The target is a GST N-terminal domain-containing protein from Rotaria sp. Silwood2.

Target sequence: MATQTSDDIKLRLHYWNCRGRVQSVRYMLEDIAYAHKNVDYKEDFELLEKNTELWPIHKADETISGPFRNLPVLHWNDTHTFGQTLTLGQLLARKFDLYGKLTSSTNDVDLLHSYIDGVVSCAYTDVISSVLTCIWNCVNFADENNLAARLVKKITNDLKALENLLKKS

Starting minibinder sequence: YKMTKEEKKFVRFLSKKVRKYDNPFLSLLIFFALLQIEELLLEIVEASADKPNSKKPFKKAEKIMKSSIFS

Modelled complex:
Amino acid sequence: MATQTSDDIKLRLHYWNCRGRVQSVRYMLEDIAYAHKNVDYKEDFELLEKNTELWPIHKADETISGPFRNLPVLHWNDTHTFGQTLTLGQLLARKFDLYGKLTSSTNDVDLLHSYIDGVVSCAYTDVISSVLTCIWNCVNFADENNLAARLVKKITNDLKALENLLKKS
Amino acid sequence: YKMTKEEKKFVRFLSKKVRKYDNPFLSLLIFFALLQIEELLLEIVEASADKPNSKKPFKKAEKIMKSSIFS
């Protein structure tokens, strides 16, 4: 029987059997579990991939699909359930020191986190979401509307903004 | 989904390199999000391999991301 200490953290990620929206959170969790011996991270996904007929039932069950009735869901110590991919990354970054470091020019943690949240929101909400929407709804590169070129034109400013922010470092 | 052992080793290698930087805007939160974008763009380029004209815009986007992540 495992010891129960206030420092032990049990993390269970629940998502579809694909990279999808959550892959960066998986990278964070692998890093966290490697760096922090008190973290027990596992992913439980198997029953969803081959049982899509069960998804309406699982979506209605908050213990499976969480407070927003959708995946991904992160279970924390079997007592807290969080949804929304972007906020899962932010939670892990706050708890495990993945947000970045204060400097002489940015010596206020609230301002630093606000800058980083803007970058992450751009990456997830503007870029990743747009590409995934294109793939799932209209991935037809023989389409006369030239969807791939229109998508890239739409996100090019976002990619340049991300590049400029990295260069200011 | 099960990450391969090679993927896990790559994540640990990149995490170690990023942690050495003293850059307020290069955090692991941002870095892993950018890595996901790069991988997604590569998947689309490969999915469009049969359609050369349709993959050119994605290769341009990939080049921007590569200069940002690995420069």

All structures and binding effects here are computed estimates that experiments would need to confirm.

What would you expect from changing the binder's Arg19 to Glu and Leu35 to Asn? Expect far weaker predicted binding. Arg19 forms a salt bridge with the target's Asp31, and Leu35 rests against its Tyr27. The mutant has no reliable modelled pose. Putting an acid opposite an acid could be responsible, as could losing a hydrophobic contact.

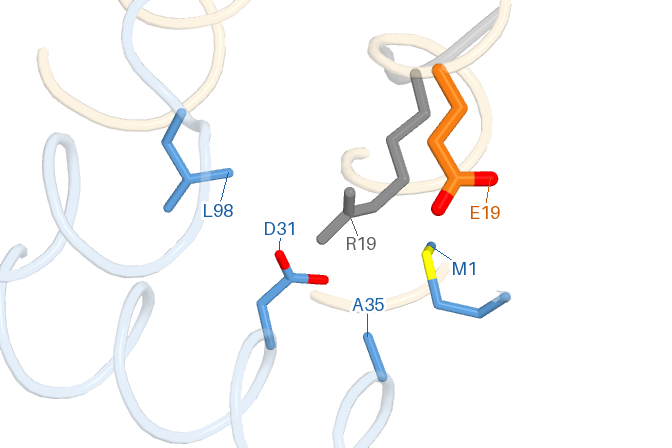
Arg19 to Glu near the target's Asp31 and Leu98, with the old side chain gray, the new one orange and target residues blue. Throughout, dashed lines are the polar contacts of just the one model drawn; the discussion ignores those that don't recur across predictions.

True or false: changing Phe32 to Leu and Ile64 to Leu hardly affects binding. False; predicted binding deteriorates sharply. Phe32, in the binder's second helix, covers the target's Ser24, Tyr27, Met28 and Asp31, while Ile64 only grazes its Glu163. The mutant cannot be placed with confidence. The lost ring is the likelier cause, though neither change is tested alone.

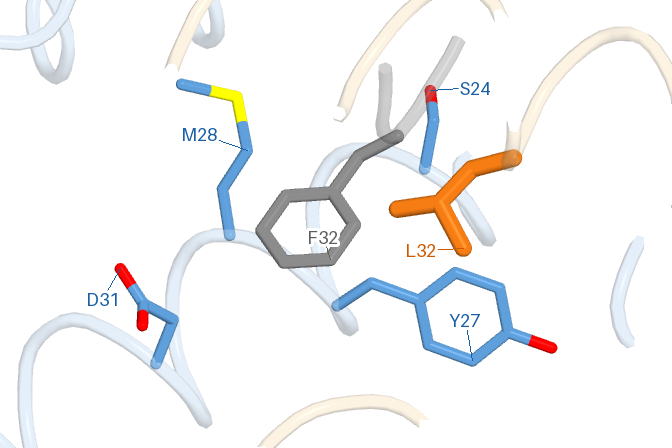
Phe32 to Leu beside the target's Ser24, Tyr27, Met28 and Asp31.

Is a colleague right that changing Ala33 to Lys and Leu35 to Tyr weakens binding? Yes, the prediction is far worse. Ala33 sits against the target's Tyr124 and Leu35 against its Tyr27. No dependable pose emerges, perhaps because a long, charged lysine cannot fit where a methyl group did, or because tyrosine is too bulky.

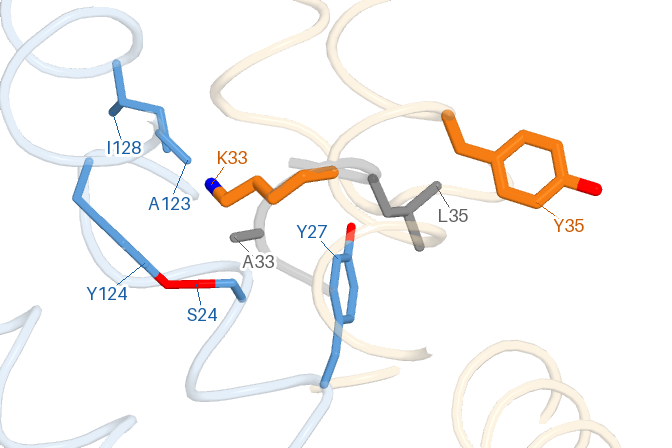
Ala33 to Lys and Leu35 to Tyr, laid onto the earlier pose, near the target's Tyr27 and Tyr124.

Consider Asn23 to Leu with Ala61 to Phe. Does this raise, lower or preserve binding? It lowers predicted binding. Phe61 makes fuller contact with the target's Leu159 than alanine does, but Leu23 cannot keep asparagine's hydrogen bond to the target's Ser169. The pose also shifts, costing the binder's Leu28 its backbone hydrogen bond to the target's Leu98. The losses seem to outweigh the gain.

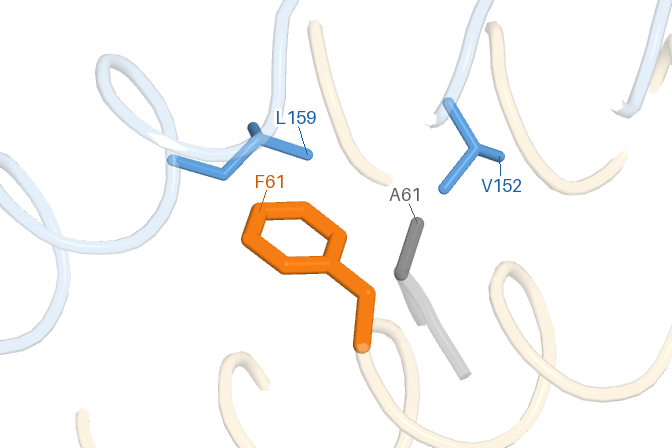
Ala61 to Phe beside the target's Val152 and Leu159.

What should we expect from Ile30 to Leu? Expect stronger predicted binding. Near the start of the second helix, isoleucine touches the target's Ile116 and Val119, whereas leucine touches Val119 and Val120. Leucine branches farther from the backbone, which may suit both the helix and this greasy patch, even though the binder's Ser27 loses a hydrogen bond. This mutant becomes the baseline.

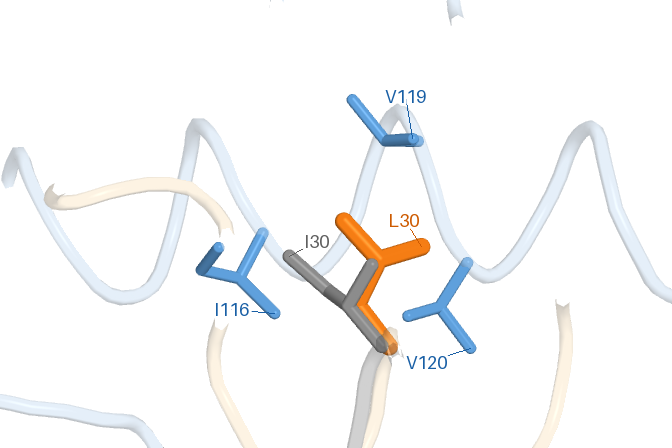
Ile30 to Leu among the target's Ile116, Val119 and Val120.

True or false: Lys8 to Tyr leaves binding close to the baseline. False; modelled binding falls steeply. Both side chains reach from the first helix to the target's Glu30, and the binder's Tyr1 loses contact with the target's Asn17. Removing a positive charge beside an acid may matter, but the contacts do not explain so large a drop.

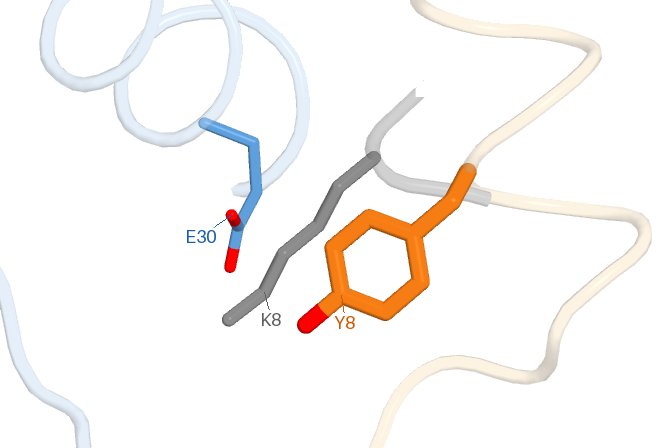
Lys8 to Tyr next to the target's Glu30.

Would Tyr1 to Met with Ser68 to Glu bind more poorly, as a colleague suspects? Yes, according to the prediction. Tyr1 spreads across the target's Asn17, Cys18, Arg19, Gln23 and Arg26, hydrogen bonding to Gln23, while methionine holds only Cys18. Ser68 touches the target's Glu163, but Glu68 finds no lasting partner, possibly through charge repulsion. The pose shifts too, and either change could be to blame.

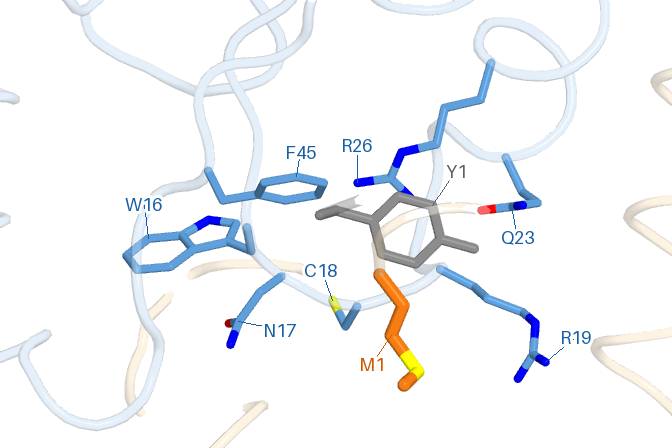
Tyr1 to Met near the target's Asn17, Cys18, Arg19, Gln23 and Arg26.

Does Ile37 to His raise, lower or preserve binding? It lowers predicted binding drastically. Ile37 nestles among the target's Ala123, Val127 and Ile128, and with histidine there the binder has no convincing pose. A flat, polar ring probably fits poorly among side chains that offer it no hydrogen bonds.

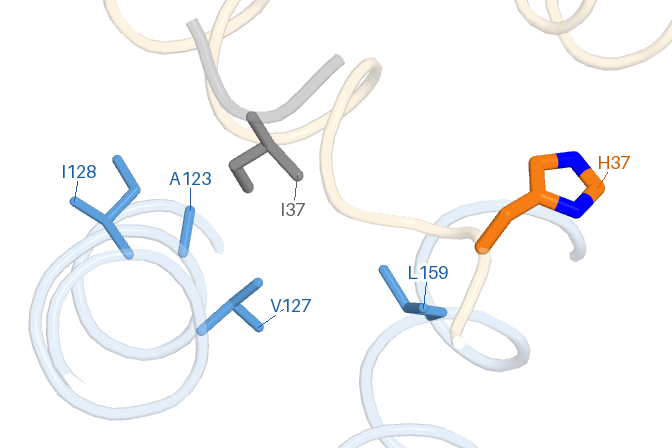
Ile37 to His, laid onto the earlier pose, among the target's Ala123, Val127, Ile128 and Leu159.

What would you expect from Ile37 to Leu with Phe58 to Ala? Expect much weaker predicted binding, again without a trustworthy pose. Leucine keeps position 37 hydrophobic but alters its shape. Alanine removes a third-helix ring that touches the target's Cys134, Ala148 and Val152. Either could spoil the fit, so this does not show that leucine alone is harmful.

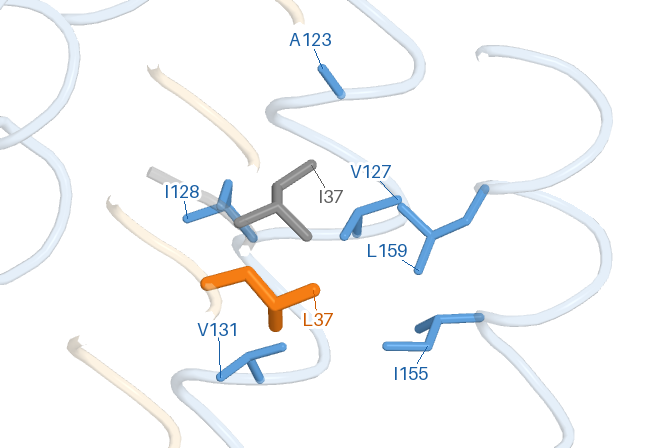
Ile37 to Leu near the target's Ala123, Val127, Ile128 and Val131.

True or false: Phe25 to Glu makes little difference. False; computed binding deteriorates badly. From the loop before the second helix, Phe25 lies against the target's Tyr115 and Ile116. Glutamate leaves them and merely brushes the target's Gly100, Lys101 and Leu102, while the binder's Asn23 loses its hydrogen bond to the target's Ser169. The ring appears to anchor this loop.

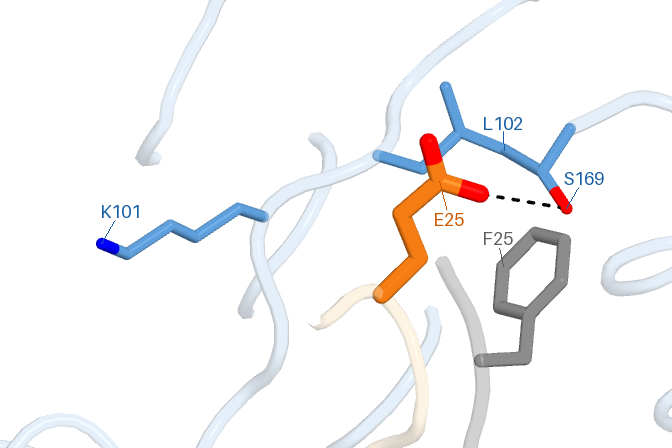
Phe25 to Glu, with the old binder laid onto the new pose, near the target's Lys101, Leu102 and Ser169.

A colleague thinks Gln36 to His with Glu39 to Val binds more poorly than the baseline. Is that so? No, it is predicted to bind more strongly. His36 keeps glutamine's hydrogen bonds to the target's Gly20 and Ser24, gives up one to Arg21, and now presses against Arg21 and Val22. Val39 trades a hydrogen bond with the target's Tyr27 for contact with its Arg19. Histidine may fill this polar site more snugly, but the credit cannot be divided. Both changes join the baseline.

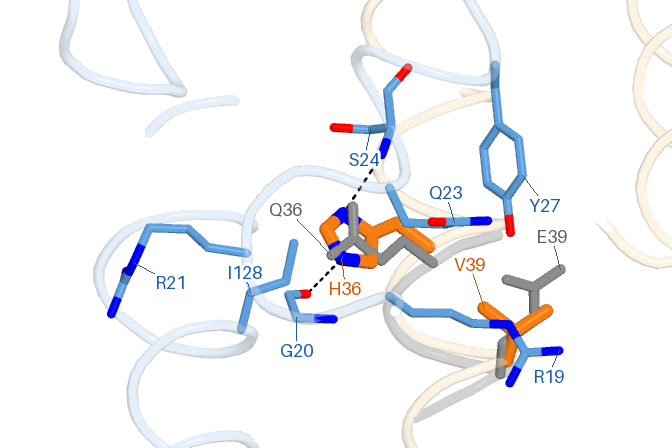
Gln36 to His and Glu39 to Val near the target's Arg19, Gly20, Arg21, Ser24 and Tyr27.

Consider Leu29 to Met. Is binding raised, lowered or preserved? It is roughly preserved in the prediction. Both residues touch the target's Met28, Gly89, Ala93, Tyr99 and Val120 and form a backbone hydrogen bond with its Leu98. The pocket seems to accept either similarly sized hydrophobic side chain. The baseline keeps leucine.

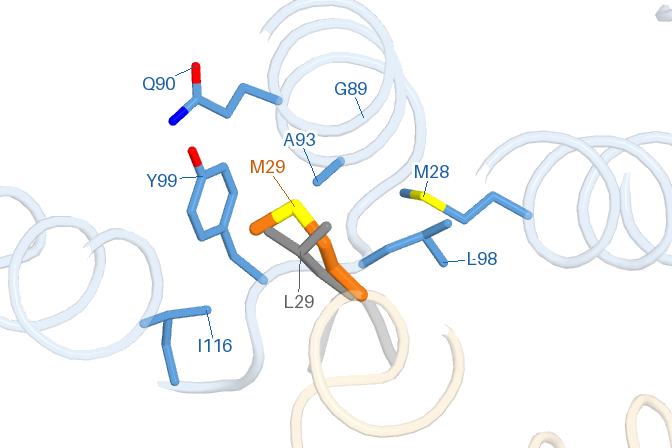
Leu29 to Met among the target's Met28, Gly89, Ala93, Leu98 and Tyr99.

What do you expect from Phe25 to Pro with Val39 to Glu? Expect far weaker modelled binding. The restored Glu39 gains a salt bridge with the target's Arg19, but Pro25 abandons the target's Tyr115 for its Leu98 and Gly100. The binder's Ser27, Leu28 and Leu29 each lose a contact as well. Given the earlier result at position 25, the missing ring is the main suspect.

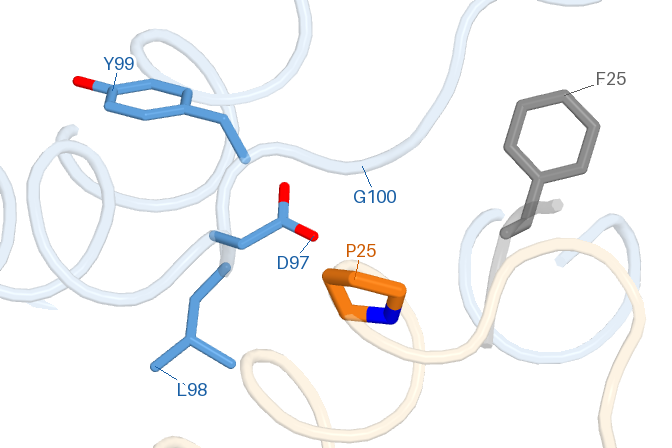
Phe25 to Pro, with the old binder laid onto the new pose, near the target's Leu98, Tyr99 and Gly100.

True or false: Phe32 to Ile with Ile64 to Tyr has little effect. False; predicted binding drops sharply. Ile32 keeps the target's Met28 and picks up Ser24, but loses Tyr27 and Asp31. Tyr64 only skims the target's Leu159 and Glu163, where isoleucine has no consistent partner. Position 32 may need an aromatic ring's reach, although both tests also change position 64.

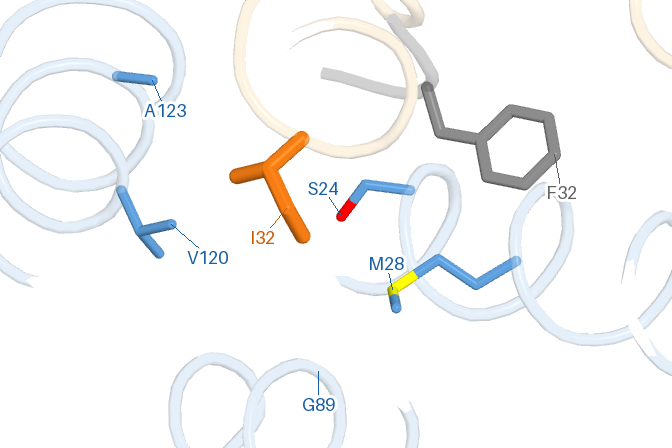
Phe32 to Ile, with the old binder laid onto the new pose, near the target's Ser24, Met28 and Val120.

Is a colleague correct that Pro24 to Leu with Leu35 to Trp binds more poorly? Yes, far more poorly in the model. Pro24 contacts the target's Thr106, while leucine only brushes its Lys101 and Thr103. Trp35 still meets the target's Tyr27, but the binder's Glu7 loses its salt bridge to the target's Arg19. A loosened loop or an oversized ring could each be responsible.

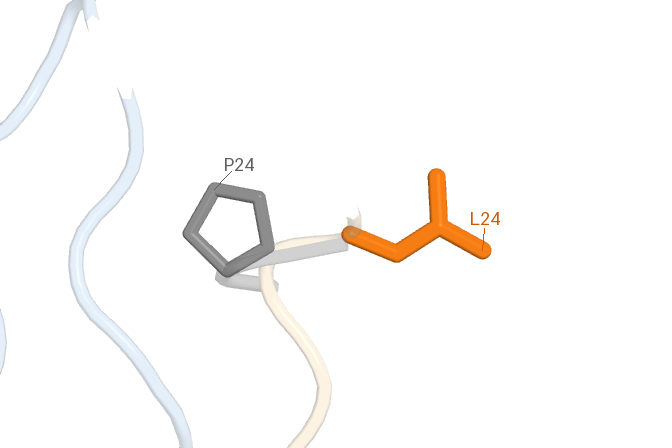
Pro24 to Leu, with the old binder laid onto the new pose and no target residue close enough to draw.

Does Leu26 to Trp with Ser54 to Ala raise, lower or preserve binding? It raises predicted binding. Like leucine, Trp26 only grazes the target's Gly100 and Ser169, though it also reaches Leu166. Ala54 meets the target's Phe141, where serine makes no stable contact. The binder's Leu40, Ile44 and Pro57 gain contacts with the target's Ile135, Cys134 and Ala149, respectively. This suggests closer hydrophobic seating, without showing which change produces it. Both enter the baseline.

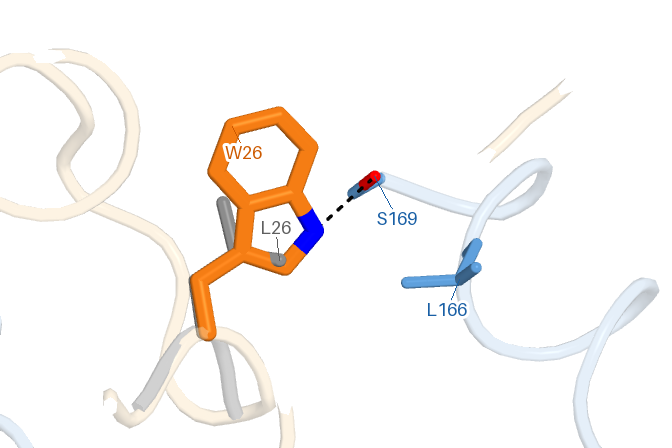
Leu26 to Trp near the target's Leu166 and Ser169.

What would you expect from Tyr1 to Met with Leu41 to Phe? Expect weaker predicted binding. Phe41 keeps leucine's contact with the target's Val131 and adds Leu159, but the binder's Leu40 loses the target's Ile135. Met1 stays near the target's Cys18 yet gives up Arg26 and the hydrogen bond to Gln23. Both mutants with Met1 do worse, which points toward tyrosine without isolating it.

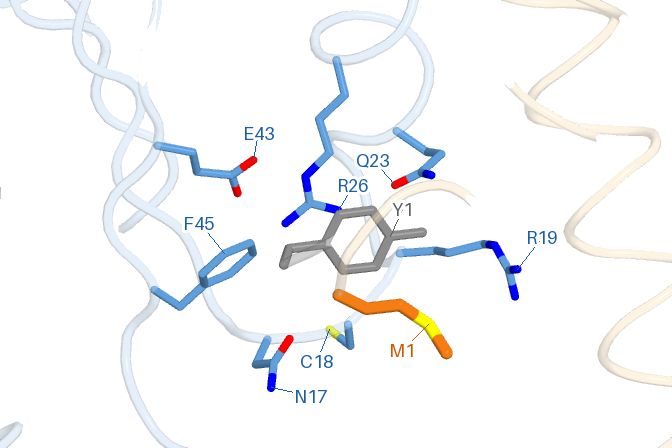
Tyr1 to Met near the target's Asn17, Cys18, Arg19, Gln23 and Arg26.

The best design carries Leu26 to Trp, Ile30 to Leu, Gln36 to His, Glu39 to Val and Ser54 to Ala. It is predicted to bind far better than the starting design, with a confidently modelled interface.

Final sequence: YKMTKEEKKFVRFLSKKVRKYDNPFWSLLLFFALLHIEVLLLEIVEASADKPNAKKPFKKAEKIMKSSIFS

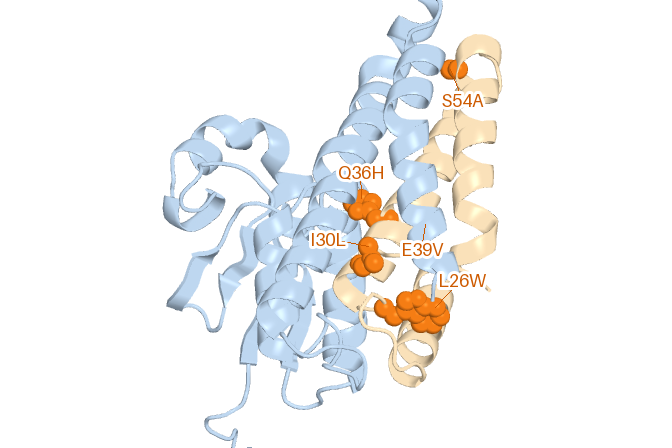
The final complex, with the target pale blue, the binder pale orange and side chains that differ from the start as orange spheres.

The predictions favor a binder whose second helix lays well-fitted hydrophobic side chains along the target: Leu or Met at 29, Leu at 30 against the target's Val119 and Val120, and Ile at 37 against its Ala123, Val127 and Ile128. Phe25 belongs against the target's Tyr115. Paired changes also suggest keeping Phe32, a small Ala33, Leu35 and Phe58.

Where the target is polar, the predictions favor matching partners: His36, accompanied by Val39, hydrogen bonding to the target's Gly20 and Ser24, Lys8 facing its Glu30, and probably the binder's Arg19 facing Asp31 and Tyr1 reaching Gln23. At the edges, Trp26 and Ala54 are favored as a pair.

The predictions argue against putting polar or charged groups on the hydrophobic anchors, removing aromatic rings that span several target residues, and probably placing acids opposite acids. They also caution against trusting a single new contact, since several mutants gain one and still fare worse.